# Side-chain preferences of a minibinder against an expansin-like CBD protein

The target is an expansin-like CBD domain-containing protein from Dikarya.

Target sequence: MSTLRVTNNTAQDIYVSVTATGGDFDKGGNENWFTLKANGGSDTWGSRTQWQVIRFTRSQTPGALVETILGVPGSTVNIY

Starting minibinder sequence: NDWDFDSDDDHSPAALRRKILFDEISLDWLARDGDANGMSESDYRLLADYLKARIARNRKRLAAAQ

All structures are computed rather than measured, as is every verdict on whether a mutation strengthens, weakens or maintains binding.

## The two helices

The first variant combines Ser26→Ala in the binder's first helix with Leu47→Ala in its second. Neither original residue can be assigned a partner, because the starting design has no reliably modelled position on the target. Predicted binding is reduced. The variant cannot be placed with confidence either, so there is no structural explanation, and the starting design remains the running best.

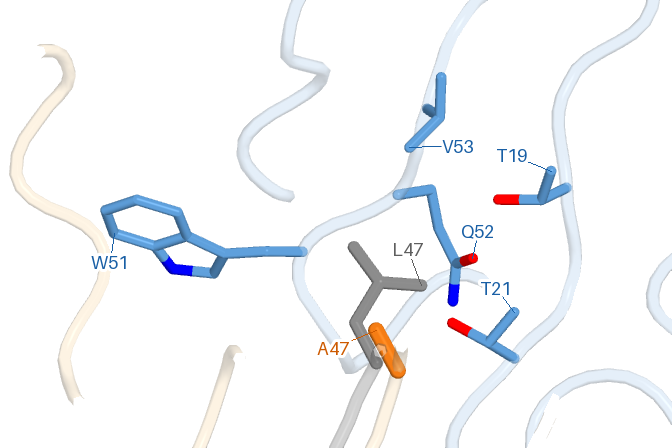
Leu47→Ala near target Thr21, Trp51 and Val53, with the old side chain in gray, the new one in orange and target residues in blue. Throughout, dashed lines are the polar contacts of just the one model drawn; the description keeps to bonds found in a majority of the models.

Arg54→Lys exchanges one positive residue for another in the second helix, again with no known prior contacts. The predicted effect is strongly positive. The binder now adopts a defined position, with Lys54 lying against target Glu31 and forming a salt bridge to it. Since the charge is conserved, lysine's smaller end group may simply fit this site better. The mutation is carried forward.

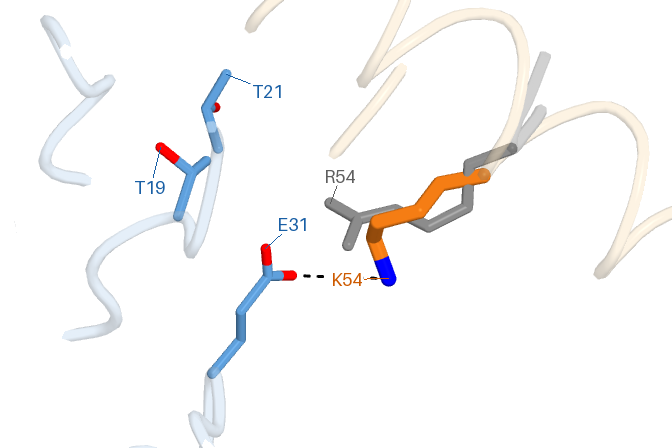
Arg54→Lys beside target Thr19, Thr21 and Glu31.

The next variant pairs Ile25→Leu with Tyr50→Met. Ile25 only grazes target Val66 and Thr68, whereas Tyr50 rests against target Ala20, Thr21, Phe25 and Glu31 and hydrogen-bonds to the glutamate. Together the mutations are expected to hurt, and neither is kept. Leu25 has no persistent partner, Met50 meets target Thr21, Gly22 and Gln50, and binder Leu47 trades target Thr21 for Trp51. Losing the tyrosine's ring and hydrogen bond is a plausible cause, although this pair cannot establish it.

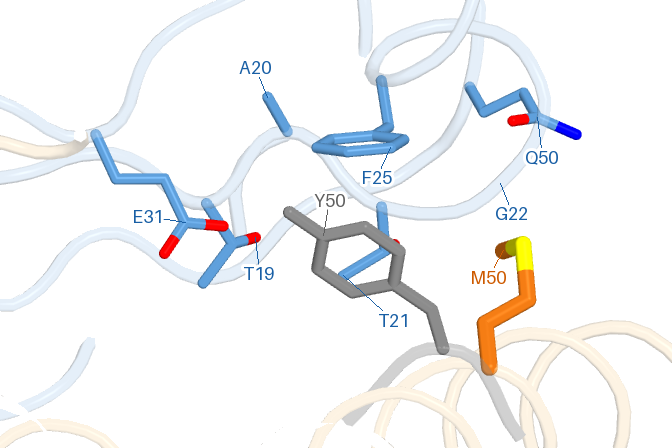
Tyr50→Met among target Ala20, Thr21, Gly22, Phe25, Glu31 and Gln50.

Phe22→Arg and Asp43→Thr alter one residue in each helix. Phe22 lies against target Trp33 and Val66, while Asp43 contacts target Trp51 and hydrogen-bonds to it. Predicted binding is sharply reduced, and the running best stands. The complex can no longer be modelled reliably. A charge introduced on a nonpolar patch could be responsible, as could the loss of a carboxylate suited to the tryptophan's ring NH.

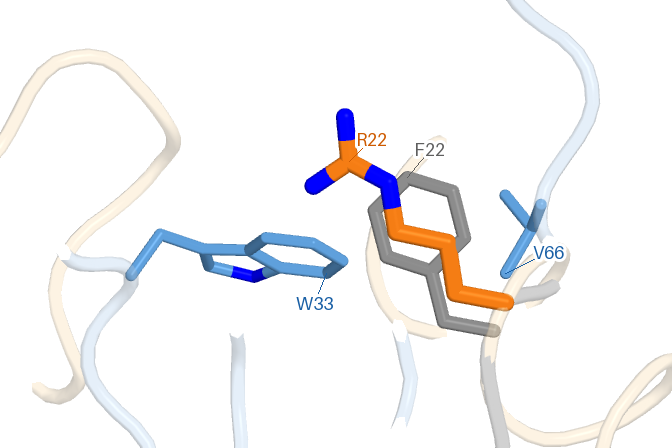
Phe22→Arg with target Trp33 and Val66.

## The N-terminal loop and the Trp51 side of the target

In the binder's N-terminal loop, Asp4→Pro and Asp6→Pro replace two acidic residues. Asp4 has no lasting contact, and Asp6 merely brushes target Trp33. This pair is expected to help greatly. Pro4 settles against target Gln60, and Pro6 lightly touches target Asn32 and Trp33. Binder Phe5 also gains target Thr57, and binder Ile25 closes on target Val66. Proline restricts the backbone, so the loop may be held nearer its bound shape, though shedding negative charge could also contribute. Both prolines enter the running best.

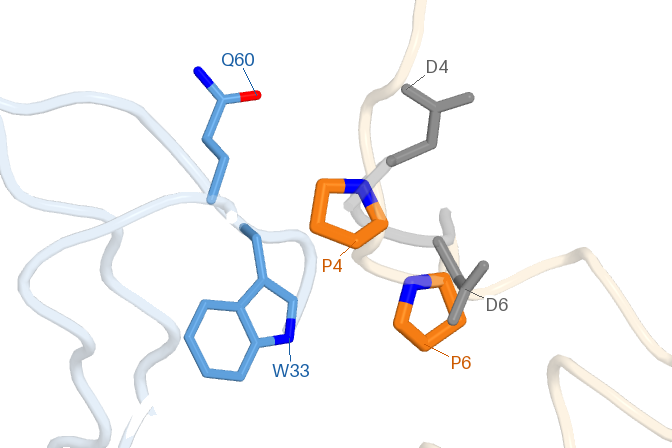
Asp4→Pro and Asp6→Pro near target Trp33 and Gln60.

Asp8→His is combined with Asp43→Met. Asp8 nestles against target Gly28, Glu31 and Asn32 and hydrogen-bonds to the backbone of target Asn30, Glu31 and Asn32; Asp43 bonds to target Trp51. The predicted effect is strongly negative, and the pair is discarded. His8 touches target Phe25 and retains only the main-chain bond to Asn32, while Met43 contacts Trp51 without bonding to it. Binder Lys54 also approaches the like charge of target Arg55. Both mutations remove carboxylate hydrogen bonds, so either could account for the loss.

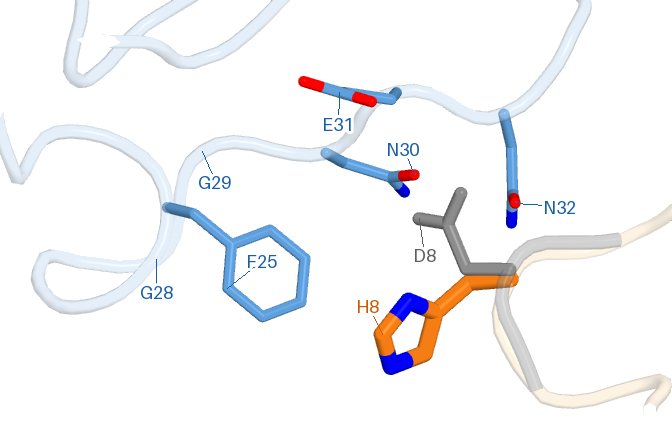
Asp8→His beside target Phe25 and the loop from Gly28 to Asn32.

Asn37→Ala shortens a residue at the end of the first helix that touches target Leu70. Predicted binding is essentially unchanged. Ala37 makes no regular contact, while binder Lys54 picks up target Phe25. The asparagine's contact appears dispensable, but with no clear gain the running best keeps it.

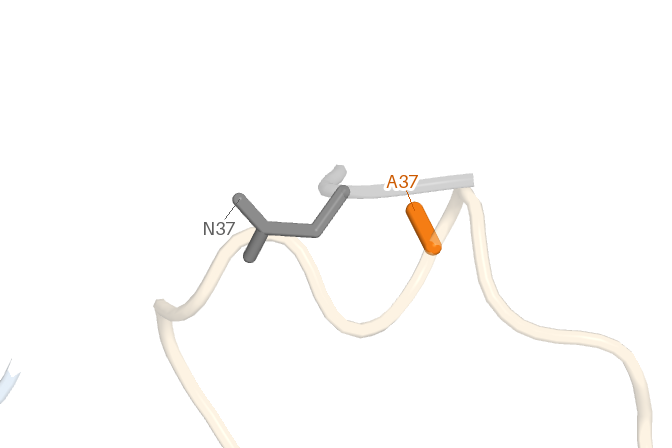
Asn37→Ala, with the earlier binder superimposed on the new pose and no target residue near enough to draw.

Pro4→Tyr and Pro6→Gln replace the loop prolines, the first of which rests on target Gln60 while the second skims target Asn32 and Trp33. The exchange is expected to hurt. Tyr4 reaches target Thr57 and Ala64, bonding to the latter's backbone, and Gln6 keeps the same light contacts. However, binder Trp3 loses target Tyr15, and binder Phe5 loses target Thr57. This suggests that one or both prolines help position their aromatic neighbours, and both are retained.

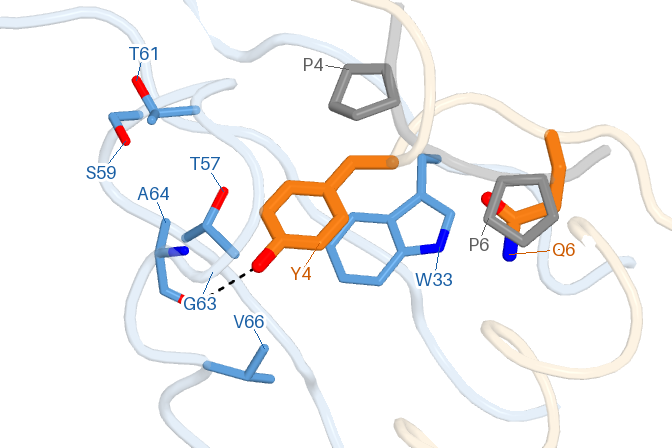
Pro4→Tyr and Pro6→Gln with target Trp33, Thr57, Ala64 and nearby residues.

## The first helix and the target's strands

Asp23→Thr removes a charge that forms a salt bridge with target Arg55 but also sits near the negative target Glu31. The predicted effect is neutral. Thr23 makes only glancing contact with Arg55, so the lost attraction and the relieved repulsion may roughly cancel. Asp23 stays.

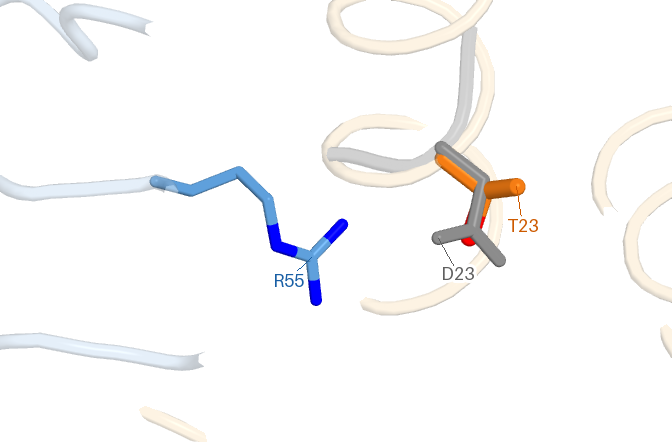
Asp23→Thr next to target Arg55.

Ser26→Leu comes with Ala53→Leu in the second helix. Ser26 sits against target Val53 and hydrogen-bonds to target Arg55, whereas binder Ala53 has no consistent partner. Predicted binding is greatly reduced, and both mutations are dropped. Leu26 touches the same target residues without the hydrogen bond, and Leu53 remains out of contact. Binder Leu47 loses target Gln52, and binder Lys54 comes close to target Arg55. A bulky nonpolar residue at position 26 may crowd the interface, but an effect of Leu53 on the binder's own fold cannot be excluded.

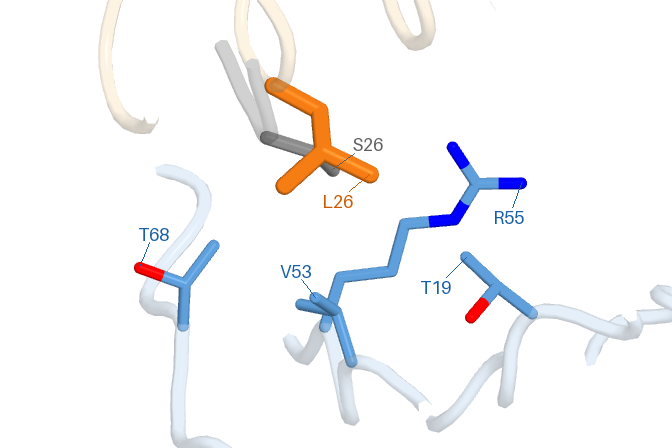
Ser26→Leu among target Thr19, Val53, Arg55 and Thr68.

In the loop joining the helices, Met39→Val changes a residue that leans on target Trp51. The predicted effect is negative, so methionine is kept. Val39 touches both Trp51 and target Leu70, but binder Asn37 loses Leu70, binder Trp29 loses its contact with target Val53 and its bond to Thr68, and binder Lys54 again nears target Arg55. The shorter, branched side chain may reach its partners only by shifting how the binder sits.

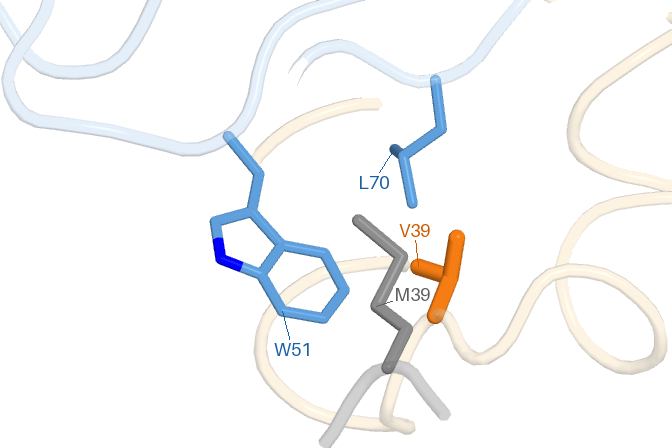
Met39→Val with target Trp51 and Leu70.

Ile25→Leu is now tested alone, at a position that contacts target Val66. Predicted binding is about the same, and isoleucine remains. Leu25 preserves that contact, although binder Trp29 loses target Val53 and its hydrogen bond to Thr68. Either aliphatic side chain seems adequate. This points to Tyr50→Met as the likelier liability in the earlier pair, with the caveat that the N-terminal loop has changed since then.

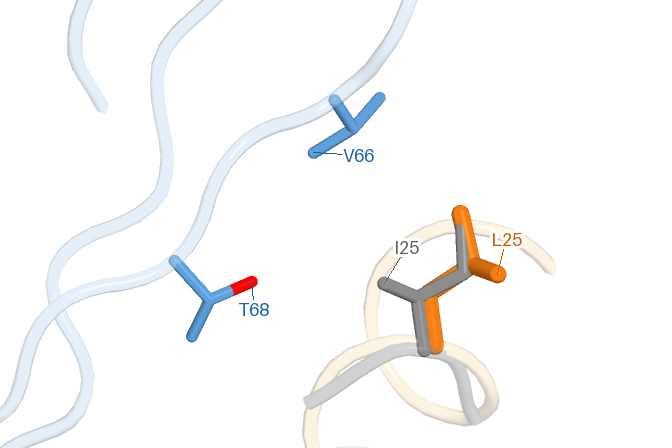
Ile25→Leu beside target Val66 and Thr68.

Trp29→Gly removes a large side chain that covers target Val53, Thr68, Ile69 and Leu70 and hydrogen-bonds to Thr68. Predicted binding is improved. Gly29 scarcely reaches Thr68, but binder Arg32 now bonds to that threonine, and binder Leu30 and Asp33 both meet target Leu70. The tryptophan may have propped the helix away from the strands, in which case closer seating outweighs glycine's usual cost to helix stability. This variant becomes the running best.

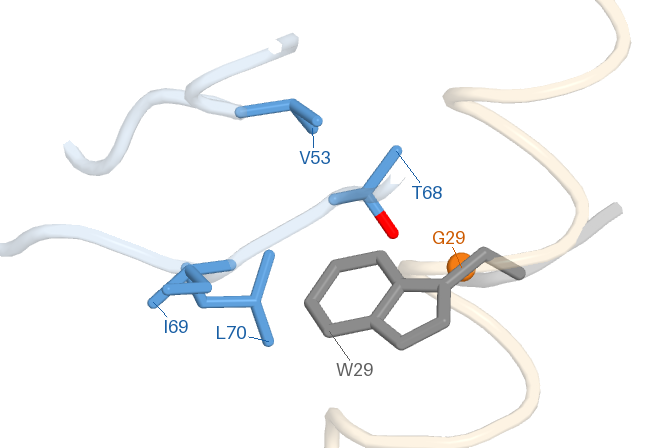
Trp29→Gly facing target Val53, Thr68, Ile69 and Leu70.

## The patches around target Phe25 and Trp33

Leu46→Tyr and Tyr50→Trp enlarge two residues of the second helix. Leu46 touches target Gln50, and Tyr50 lies on target Ala20, Thr21, Phe25 and Glu31, bonding to Glu31 and the Ala20 backbone. The pair is expected neither to help nor to hurt, and is not adopted. Tyr46 adds target Thr21 and Gly22. Trp50 covers much the same patch as before, but gives up Glu31 and bonds instead to the backbone of target Gly23, while binder Leu47 loses target Gln52. Another aromatic ring seems acceptable at position 50, unless Tyr46 is masking a cost.

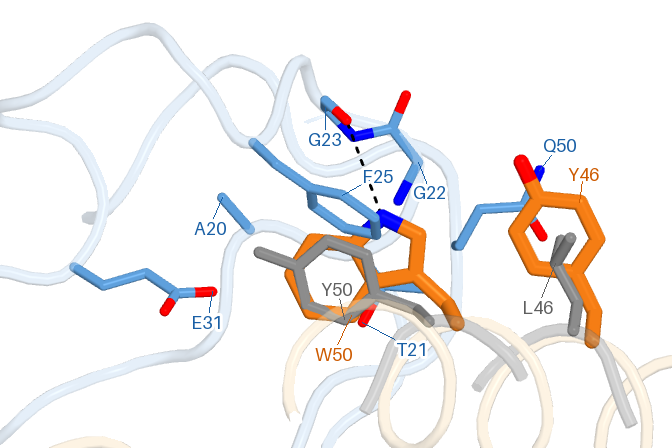
Leu46→Tyr and Tyr50→Trp near target Ala20 to Gly23, Phe25, Glu31 and Gln50.

Further along this helix, Arg57→Ser replaces a residue that lies against target Phe25 and forms a salt bridge with target Asp26. The mutation leaves predicted binding effectively unchanged. Ser57 still touches Phe25, and the missing bridge may be worth little because water competes for both charges. The running best retains arginine.

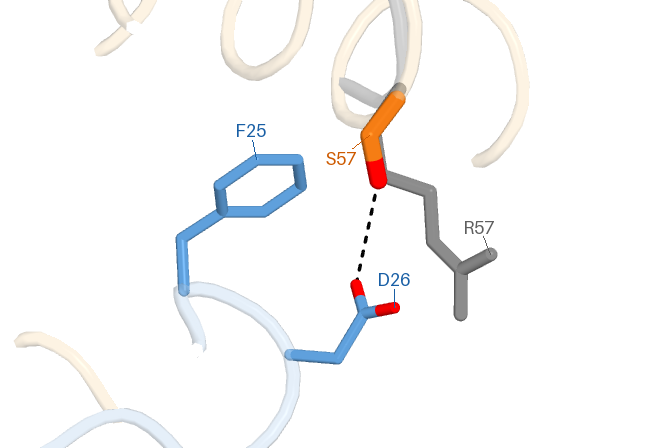
Arg57→Ser with target Phe25 and Asp26.

Phe5→Asp and Met39→Gln make two loop positions polar. Phe5 fits against target Tyr15, Trp33 and Thr57, and Met39 against target Trp51. Predicted binding is reduced, and the variant is set aside. Gln39 keeps its partner, but Asp5 only grazes Trp33. Binder Trp3 leaves target Tyr15 and Trp33 for Thr61, Pro62 and Gly63, and binder Pro4 loses target Gln60. The rearrangement suggests that Phe5 anchors the aromatic cluster, although Gln39 may share responsibility.

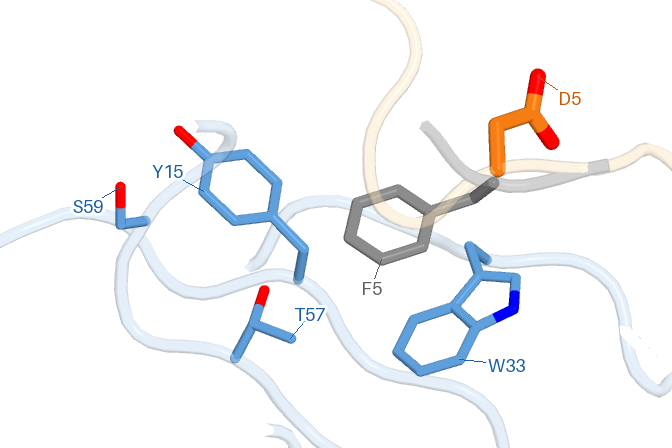
Phe5→Asp among target Tyr15, Trp33, Thr57 and Ser59.

Phe22→His places a smaller, more polar ring where phenylalanine meets target Trp33 and Val66. The predicted effect is negligible, and Phe22 stays. His22 holds Trp33 but not Val66, which suggests that a ring against the tryptophan is sufficient here.

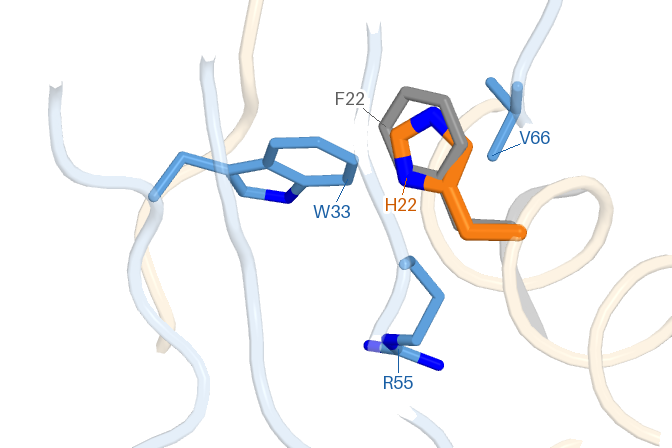
Phe22→His beside target Trp33, Arg55 and Val66.

## The interface as a whole

The best design overall carries Asp4→Pro, Asp6→Pro, Trp29→Gly and Arg54→Lys. Its predicted binding is greatly improved over that of the starting design, and its interface is modelled with confidence.

Final minibinder sequence: NDWPFPSDDDHSPAALRRKILFDEISLDGLARDGDANGMSESDYRLLADYLKAKIARNRKRLAAAQ

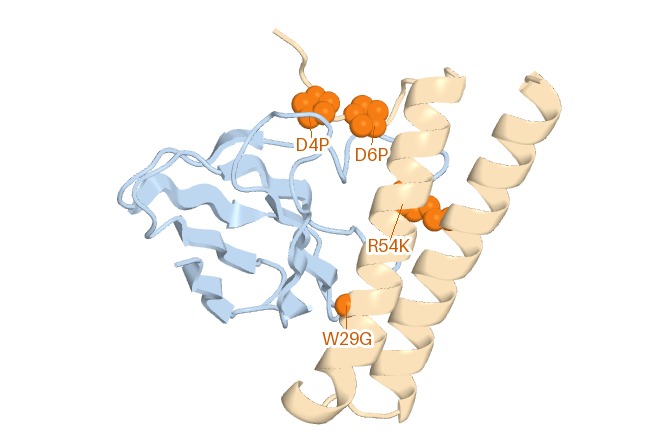
The final complex, with the target in pale blue, the binder in pale orange and the side chains that differ from the start as orange spheres.

In the binder's N-terminal loop, the predictions favor the proline pair at positions 4 and 6, with aromatic Trp3 and Phe5 against target Tyr15 and Trp33. Along the first helix they favor a ring at 22, an aliphatic residue at 25, a small hydrogen-bonding residue at 26, and glycine over tryptophan at 29, where the helix meets the target's strands. Beyond it, they favor methionine at 39 and leucine at 47 against target Trp51, a hydrogen-bonding aromatic at 50, and lysine at 54 paired with target Glu31. Aspartates at 8 and 43 appear to suit the target's loop backbone near Glu31 and its Trp51, respectively.

The preferences at binder positions 29, 39 and 54 rest on single mutations, while most others come from pairs and are less certain. Positions 23, 37 and 57 tolerate the substitutions tested, so not every contact or salt bridge is needed. The predictions argue against bulk at 26 or 29, charged residues in place of the rings facing target Trp33, and loss of the hydrogen bonds at 8 and 43. Shifts that bring binder Lys54 near target Arg55 also merit caution, since they appear only in variants with reduced predicted binding.